The target was a protein containing an RNase H type-1 domain. The site on it was a loop and the strand that followed, flanked by helices and by the target's N-terminus, and the starting design was a 73-residue minibinder that lay against this surface with two helices.

Target sequence: MIPVDVTVRVDGASRGNPGPSGAGAVVEFGDGRAPKELCAYLGETTNNVAEYRALLLALEEAARHEVSSLTVHSDSELLVRQLRGEYKVKAEHLRPLHAEAWRRLRVFPEVRILHVPREENRRADSLANLAIDQHRKG

Starting binder sequence: MSRLERLRRRLYNFRKAYARYEQRLAEAKASKEDKKGDIIWYTMPLKIAKEQIAKLERQVREEERRAKAAGLQ

This is the structural model for those sequences.
Amino acid sequence: MIPVDVTVRVDGASRGNPGPSGAGAVVEFGDGRAPKELCAYLGETTNNVAEYRALLLALEEAARHEVSSLTVHSDSELLVRQLRGEYKVKAEHLRPLHAEAWRRLRVFPEVRILHVPREENRRADSLANLAIDQHRKG
Amino acid sequence: MSRLERLRRRLYNFRKAYARYEQRLAEAKASKEDKKGDIIWYTMPLKIAKEQIAKLERQVREEERRAKAAGLQ
């Protein structure tokens, strides 16, 4: 299997804080494969938990591939800065999610973690909201 | 791809990443712009890459010994 560069775009959505929440992720491959689109209903939780769980959803998929470099895009400044070590993770309920994120990230040789404007993250946002909407109808 | 080939490829990729992280950190430290965020960031993946390289070097040595024993037989 030939190693591939992967970009993941992640977004969490919450209808209230806390409230019904969803995770959305787009996994893009640098070798021309079609992107994989993921979503999951998260139950009742907070915006920041949803952001972390969207990342975990994307990392689970990325780990199924032989990845040479991983780029993470998120429109959550808190998620990006906490992962980059620029913000302390003071909230007790976020600490296990942050630790789990790094347990998964450490398997990838090169990692970049970048903030993107919300308008550049629209598909991940749509997937997160789709997960909430599909749960409400089911 | 054999286990040894896979381990060697991973080791190569982590060594490559380590070199890039070192370069980025040096550039951030030498920059006239305030790069405190990048300096903080790159210290973490440098530590992780160093740990992974050491682990992979051990695994490669072990797998090379196994392959040599099988090839000598």

Binder helix 1 ran along the target's V107 to V111, while helix 2 faced the target's R84, G85, W102 and R106. All structures and binding effects described here were computed, and none was measured. Each design carried one mutation and was compared with the incumbent, the best design up to that point.

The first design, R20D, ranked far lower than the starting binder. R20, on helix 1, had rested against the target's E110 and formed a salt bridge with it, whereas the aspartate version could not be placed reliably on the target. A short acidic side chain facing a glutamate probably turned attraction into repulsion.

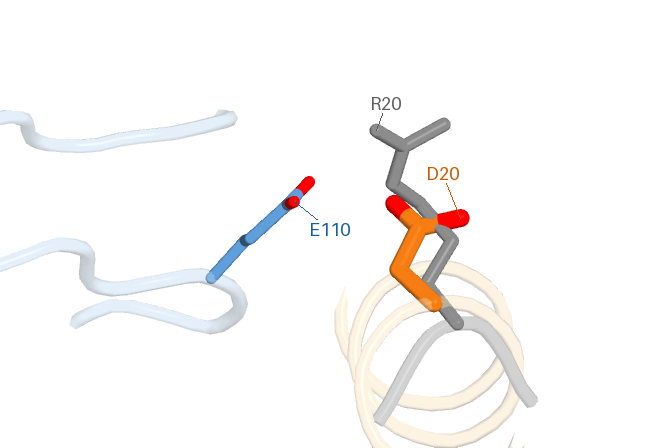
R20D laid onto the incumbent's pose beside target E110, with the old side chain in gray, the new one in orange and the target in blue. Each close-up shows one of several predicted models, with close polar atoms joined by dashes; the description keeps to bonds found in a majority of the models.

A17Q also fell far below the incumbent. The helix 1 alanine had sat against the target's P109 and E110, and with glutamine the binding mode became uncertain. A methyl group lets a helix approach closely, so the longer side chain may simply have lacked room.

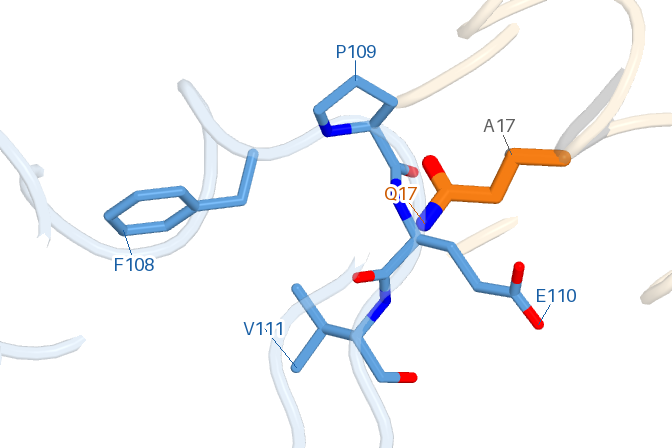
A17Q superimposed on the incumbent's pose, with target F108, P109, E110 and V111.

On helix 2, W41P ranked far lower. The tryptophan had lain against the target's R84, W102, V111 and I113, a largely hydrophobic patch, and no dependable complex emerged with proline. The mutation removed a broad aromatic surface and may also have distorted the helix, effects that this design could not separate.

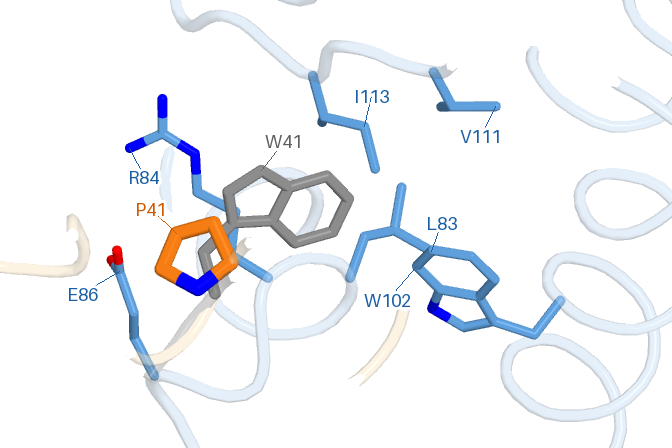
W41P with target R84, W102, V111 and I113.

M44Y, a turn further along helix 2, ranked lower. Methionine had contacted the target's W102, but tyrosine touched the target's G85 instead. The flexible methionine probably fitted against the indole in a way that a rigid ring could not.

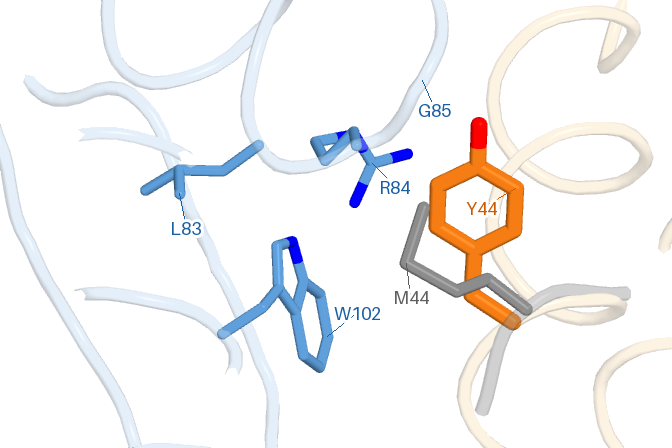
M44Y with target L83, R84, G85 and W102.

Y21F dropped the design far down the ranking. On helix 1, Y21 had leaned on the target's E110 and hydrogen-bonded to the backbone of V111 in the same strand. The phenylalanine version found no convincing placement. Since the two side chains differ only by a hydroxyl, that hydrogen bond was likely an important anchor.

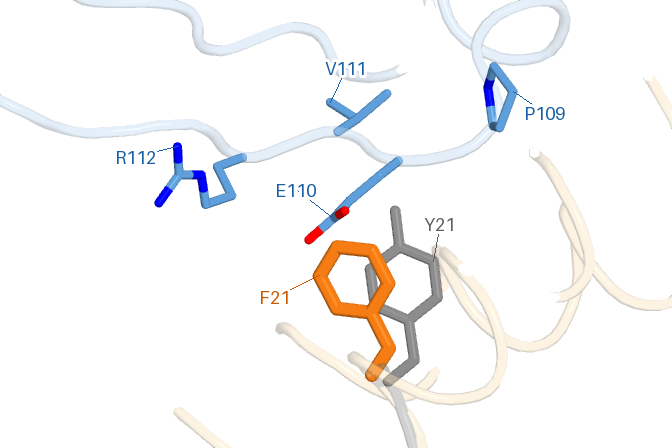
Y21F laid onto the incumbent's pose, with target P109 to R112.

The charge reversal R10E ranked far lower as well. From helix 1, R10 had donated a hydrogen bond to the backbone of the target's V107. A glutamate side chain cannot normally donate to a carbonyl oxygen, which may explain why the modelled complex lost its definition.

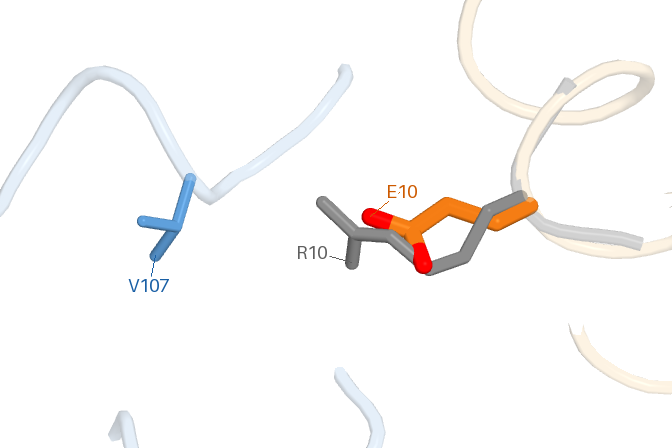
R10E superimposed on the incumbent's pose near target V107.

G37Y ranked about level with the incumbent and was not kept. The helix 2 glycine had only grazed the target's R84 and E86, while tyrosine settled against E86. Covering this polar loop residue with a ring apparently added little.

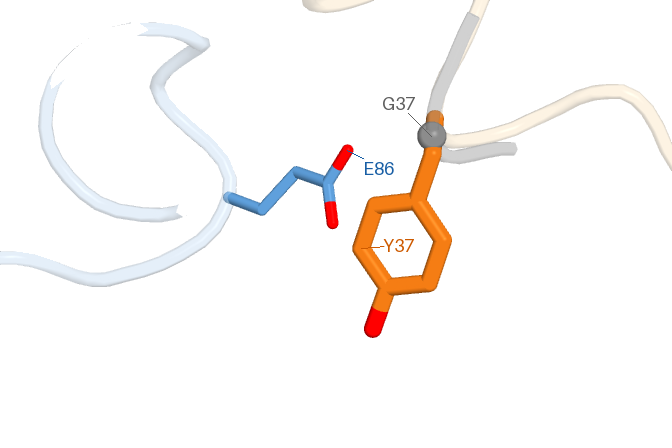
G37Y beside target E86.

With Q52Y, the design ranked far lower. Q52, on helix 2, had made only glancing contact with the target's R106, yet tyrosine left the binder without a trustworthy position. The contacts did not explain a loss of this size.

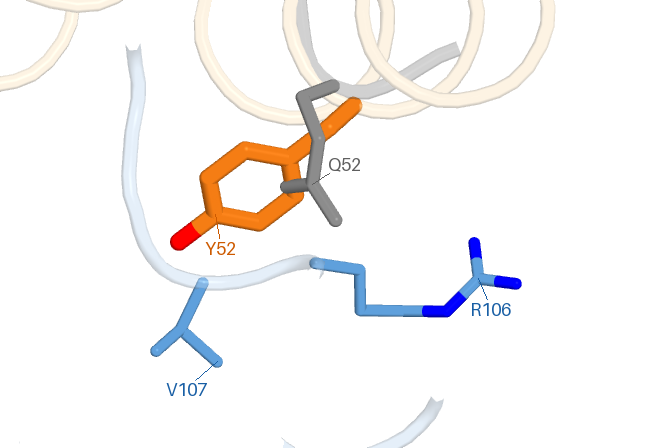
Q52Y laid onto the incumbent's pose, with target R106 and V107.

N13Y ranked higher and became the new incumbent. Asparagine at this helix 1 position had touched only the target's P109. Tyrosine kept that contact and also reached the target's P3 and S68. Aromatic rings pack well against prolines, and the gain plausibly came from one side chain spanning neighbouring loops of the target. Y13 was carried forward.

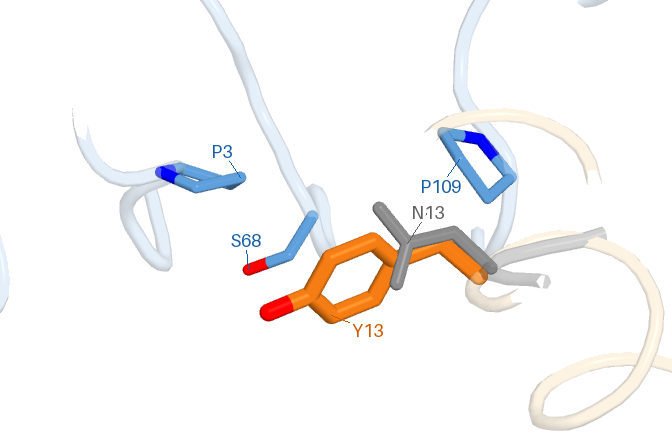
N13Y with target P3, S68 and P109.

Made on that background, W41E ranked far lower. Glutamate still lay against the target's R84 and formed salt bridges with R84 and R112, but the tryptophan's contacts with the target's W102, V111 and I113 were gone. Nearby, the backbone of binder G37 gained a hydrogen bond to R84, while binder D38 lost its salt bridge to it. Together with W41P, this suggested that position 41 needed to cover the hydrophobic patch, and that new charge pairs were a poor substitute.

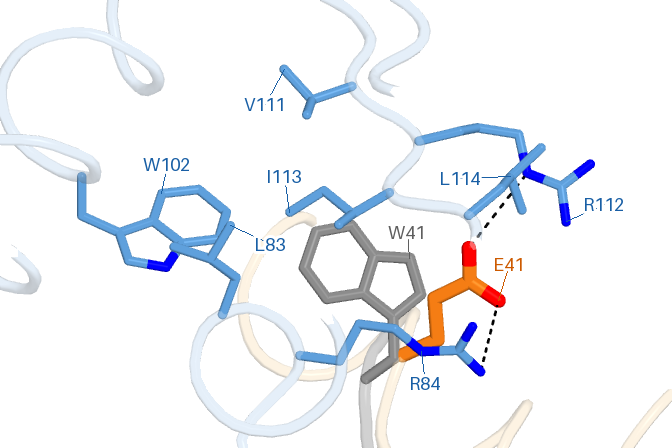
W41E with target R84, W102, V111, R112 and I113.

M1L, at the binder's N-terminus, left the ranking essentially unchanged and was set aside. Neither methionine nor leucine made lasting contact with the target, so the interface had little reason to respond.

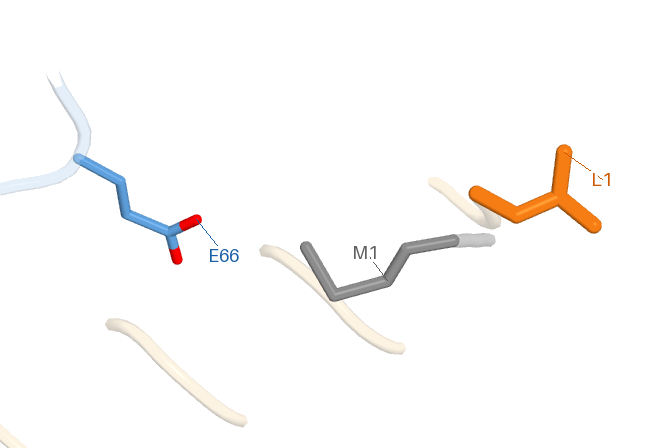
The binder's M1L, with target E66.

A17F ranked far below the incumbent. Alanine's close fit against the target's P109 and E110 gave way to an unreliable binding mode. Polar glutamine and nonpolar phenylalanine had now fared alike here, which pointed to size as the likely problem.

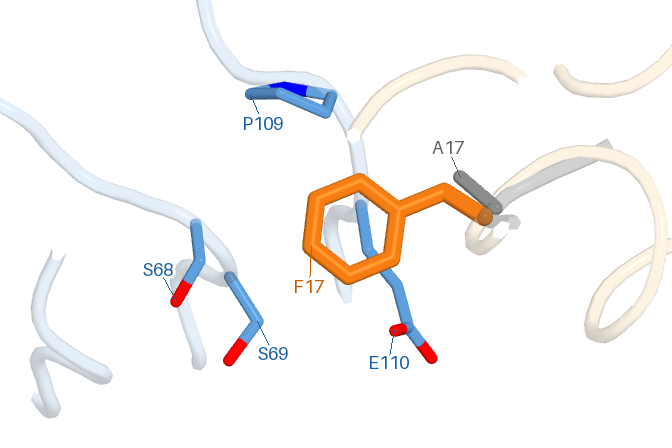
A17F superimposed on the incumbent's pose, with target S68, S69, P109 and E110.

P45R ranked higher and took over as incumbent. The helix 2 proline had made no persistent contact, whereas arginine hydrogen-bonded to the backbone of the target's L105, F108 and P109 and rested against V111. Binder M44 also gained contact with the target's G85. Where a helix ends in a loop, as the target's did here, carbonyl oxygens are often free to accept hydrogen bonds from a guanidinium group. That match probably helped, and removing a proline from a helix may have contributed too. Both Y13 and R45 were carried forward.

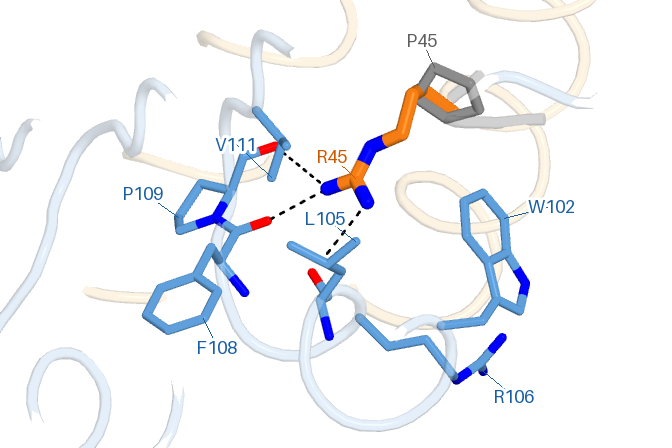
P45R with target L105, F108, P109 and V111.

K32S ranked about the same as this incumbent and was not adopted. The position lay in a binder loop, where neither lysine nor serine engaged the target consistently.

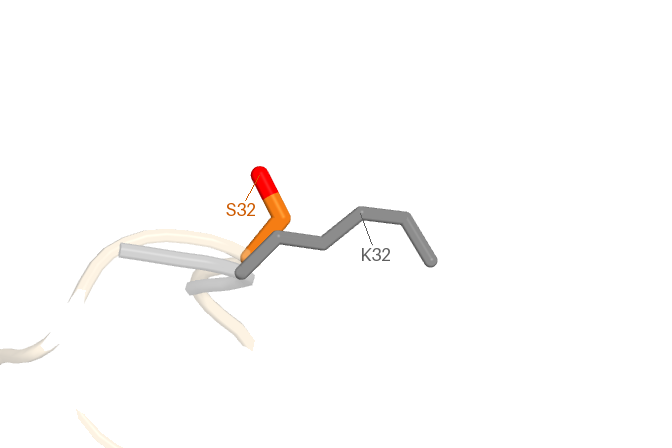
K32S, with no target residue near enough to be drawn.

K16L likewise made no real difference to the ranking, and the incumbent stayed. Although it was on helix 1, position 16 held no stable contact with either side chain. Binder R20 stopped packing against the target's E110, with no evident cost.

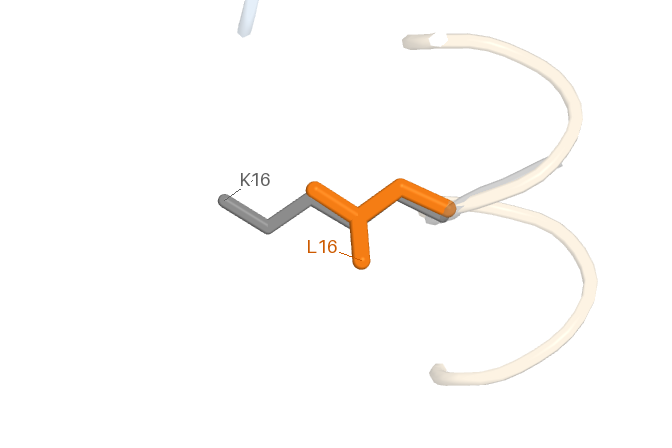
K16L, with no target residue within drawing range.

R9V came out about even with the incumbent and was not retained. By this stage R9, on helix 1, was hydrogen-bonded to the backbone of the target's M1 and paired with the target's E66, besides touching P3. Valine kept only the P3 contact, while the binder's own M1 came to rest on the target's M1. The arginine's polar contacts may have been worth little, or the new packing may have offset their loss.

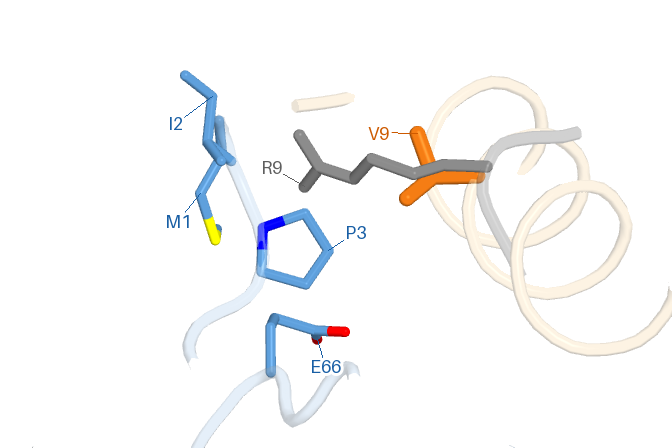
R9V with target M1, I2, P3 and E66.

The best design overall combined N13Y and P45R. It ranked far higher than the starting binder, and its interface was predicted with confidence.

Final binder sequence: MSRLERLRRRLYYFRKAYARYEQRLAEAKASKEDKKGDIIWYTMRLKIAKEQIAKLERQVREEERRAKAAGLQ

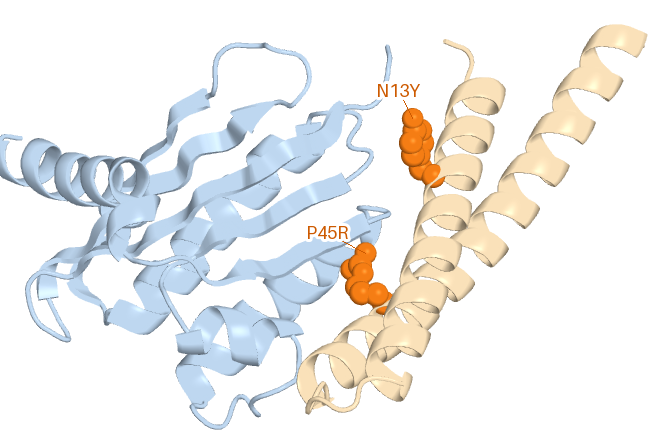
The whole final complex, with the target in pale blue, the binder in pale orange and the side chains of binder Y13 and R45 as orange spheres.

On helix 1, the predictions favored a close fit to the target's loop and strand. They preferred a small residue at binder position 17, against the target's P109 and E110, a positive charge at 20 to pair with E110, and a tyrosine at 21 whose hydroxyl could reach the target's backbone. They also favored arginine at 10 as a donor to the backbone of the target's V107, and tyrosine at 13 to span the target's P3, S68 and P109.

On helix 2, they favored tryptophan at 41 over the hydrophobic patch, methionine at 44 against the target's W102, and arginine at 45 to bond with the backbone around the target's helix end. Binder F14, I40 and I48 supplied further packing, and binder D38 and E51 paired with the target's R84 and R106 respectively, but these positions were never varied. The mutations tried at binder positions 1, 9, 16, 32 and 37 were tolerated without benefit.

The changes to avoid, as far as predicted binding went, were acidic residues at 10, 20 or 41, proline at 41, added bulk at 17, loss of the hydroxyl at 21, and tyrosine at 44 or 52. Overall, the predictions favored a binder that kept the target's hydrophobic patch covered and offered hydrogen bonds to its exposed backbone.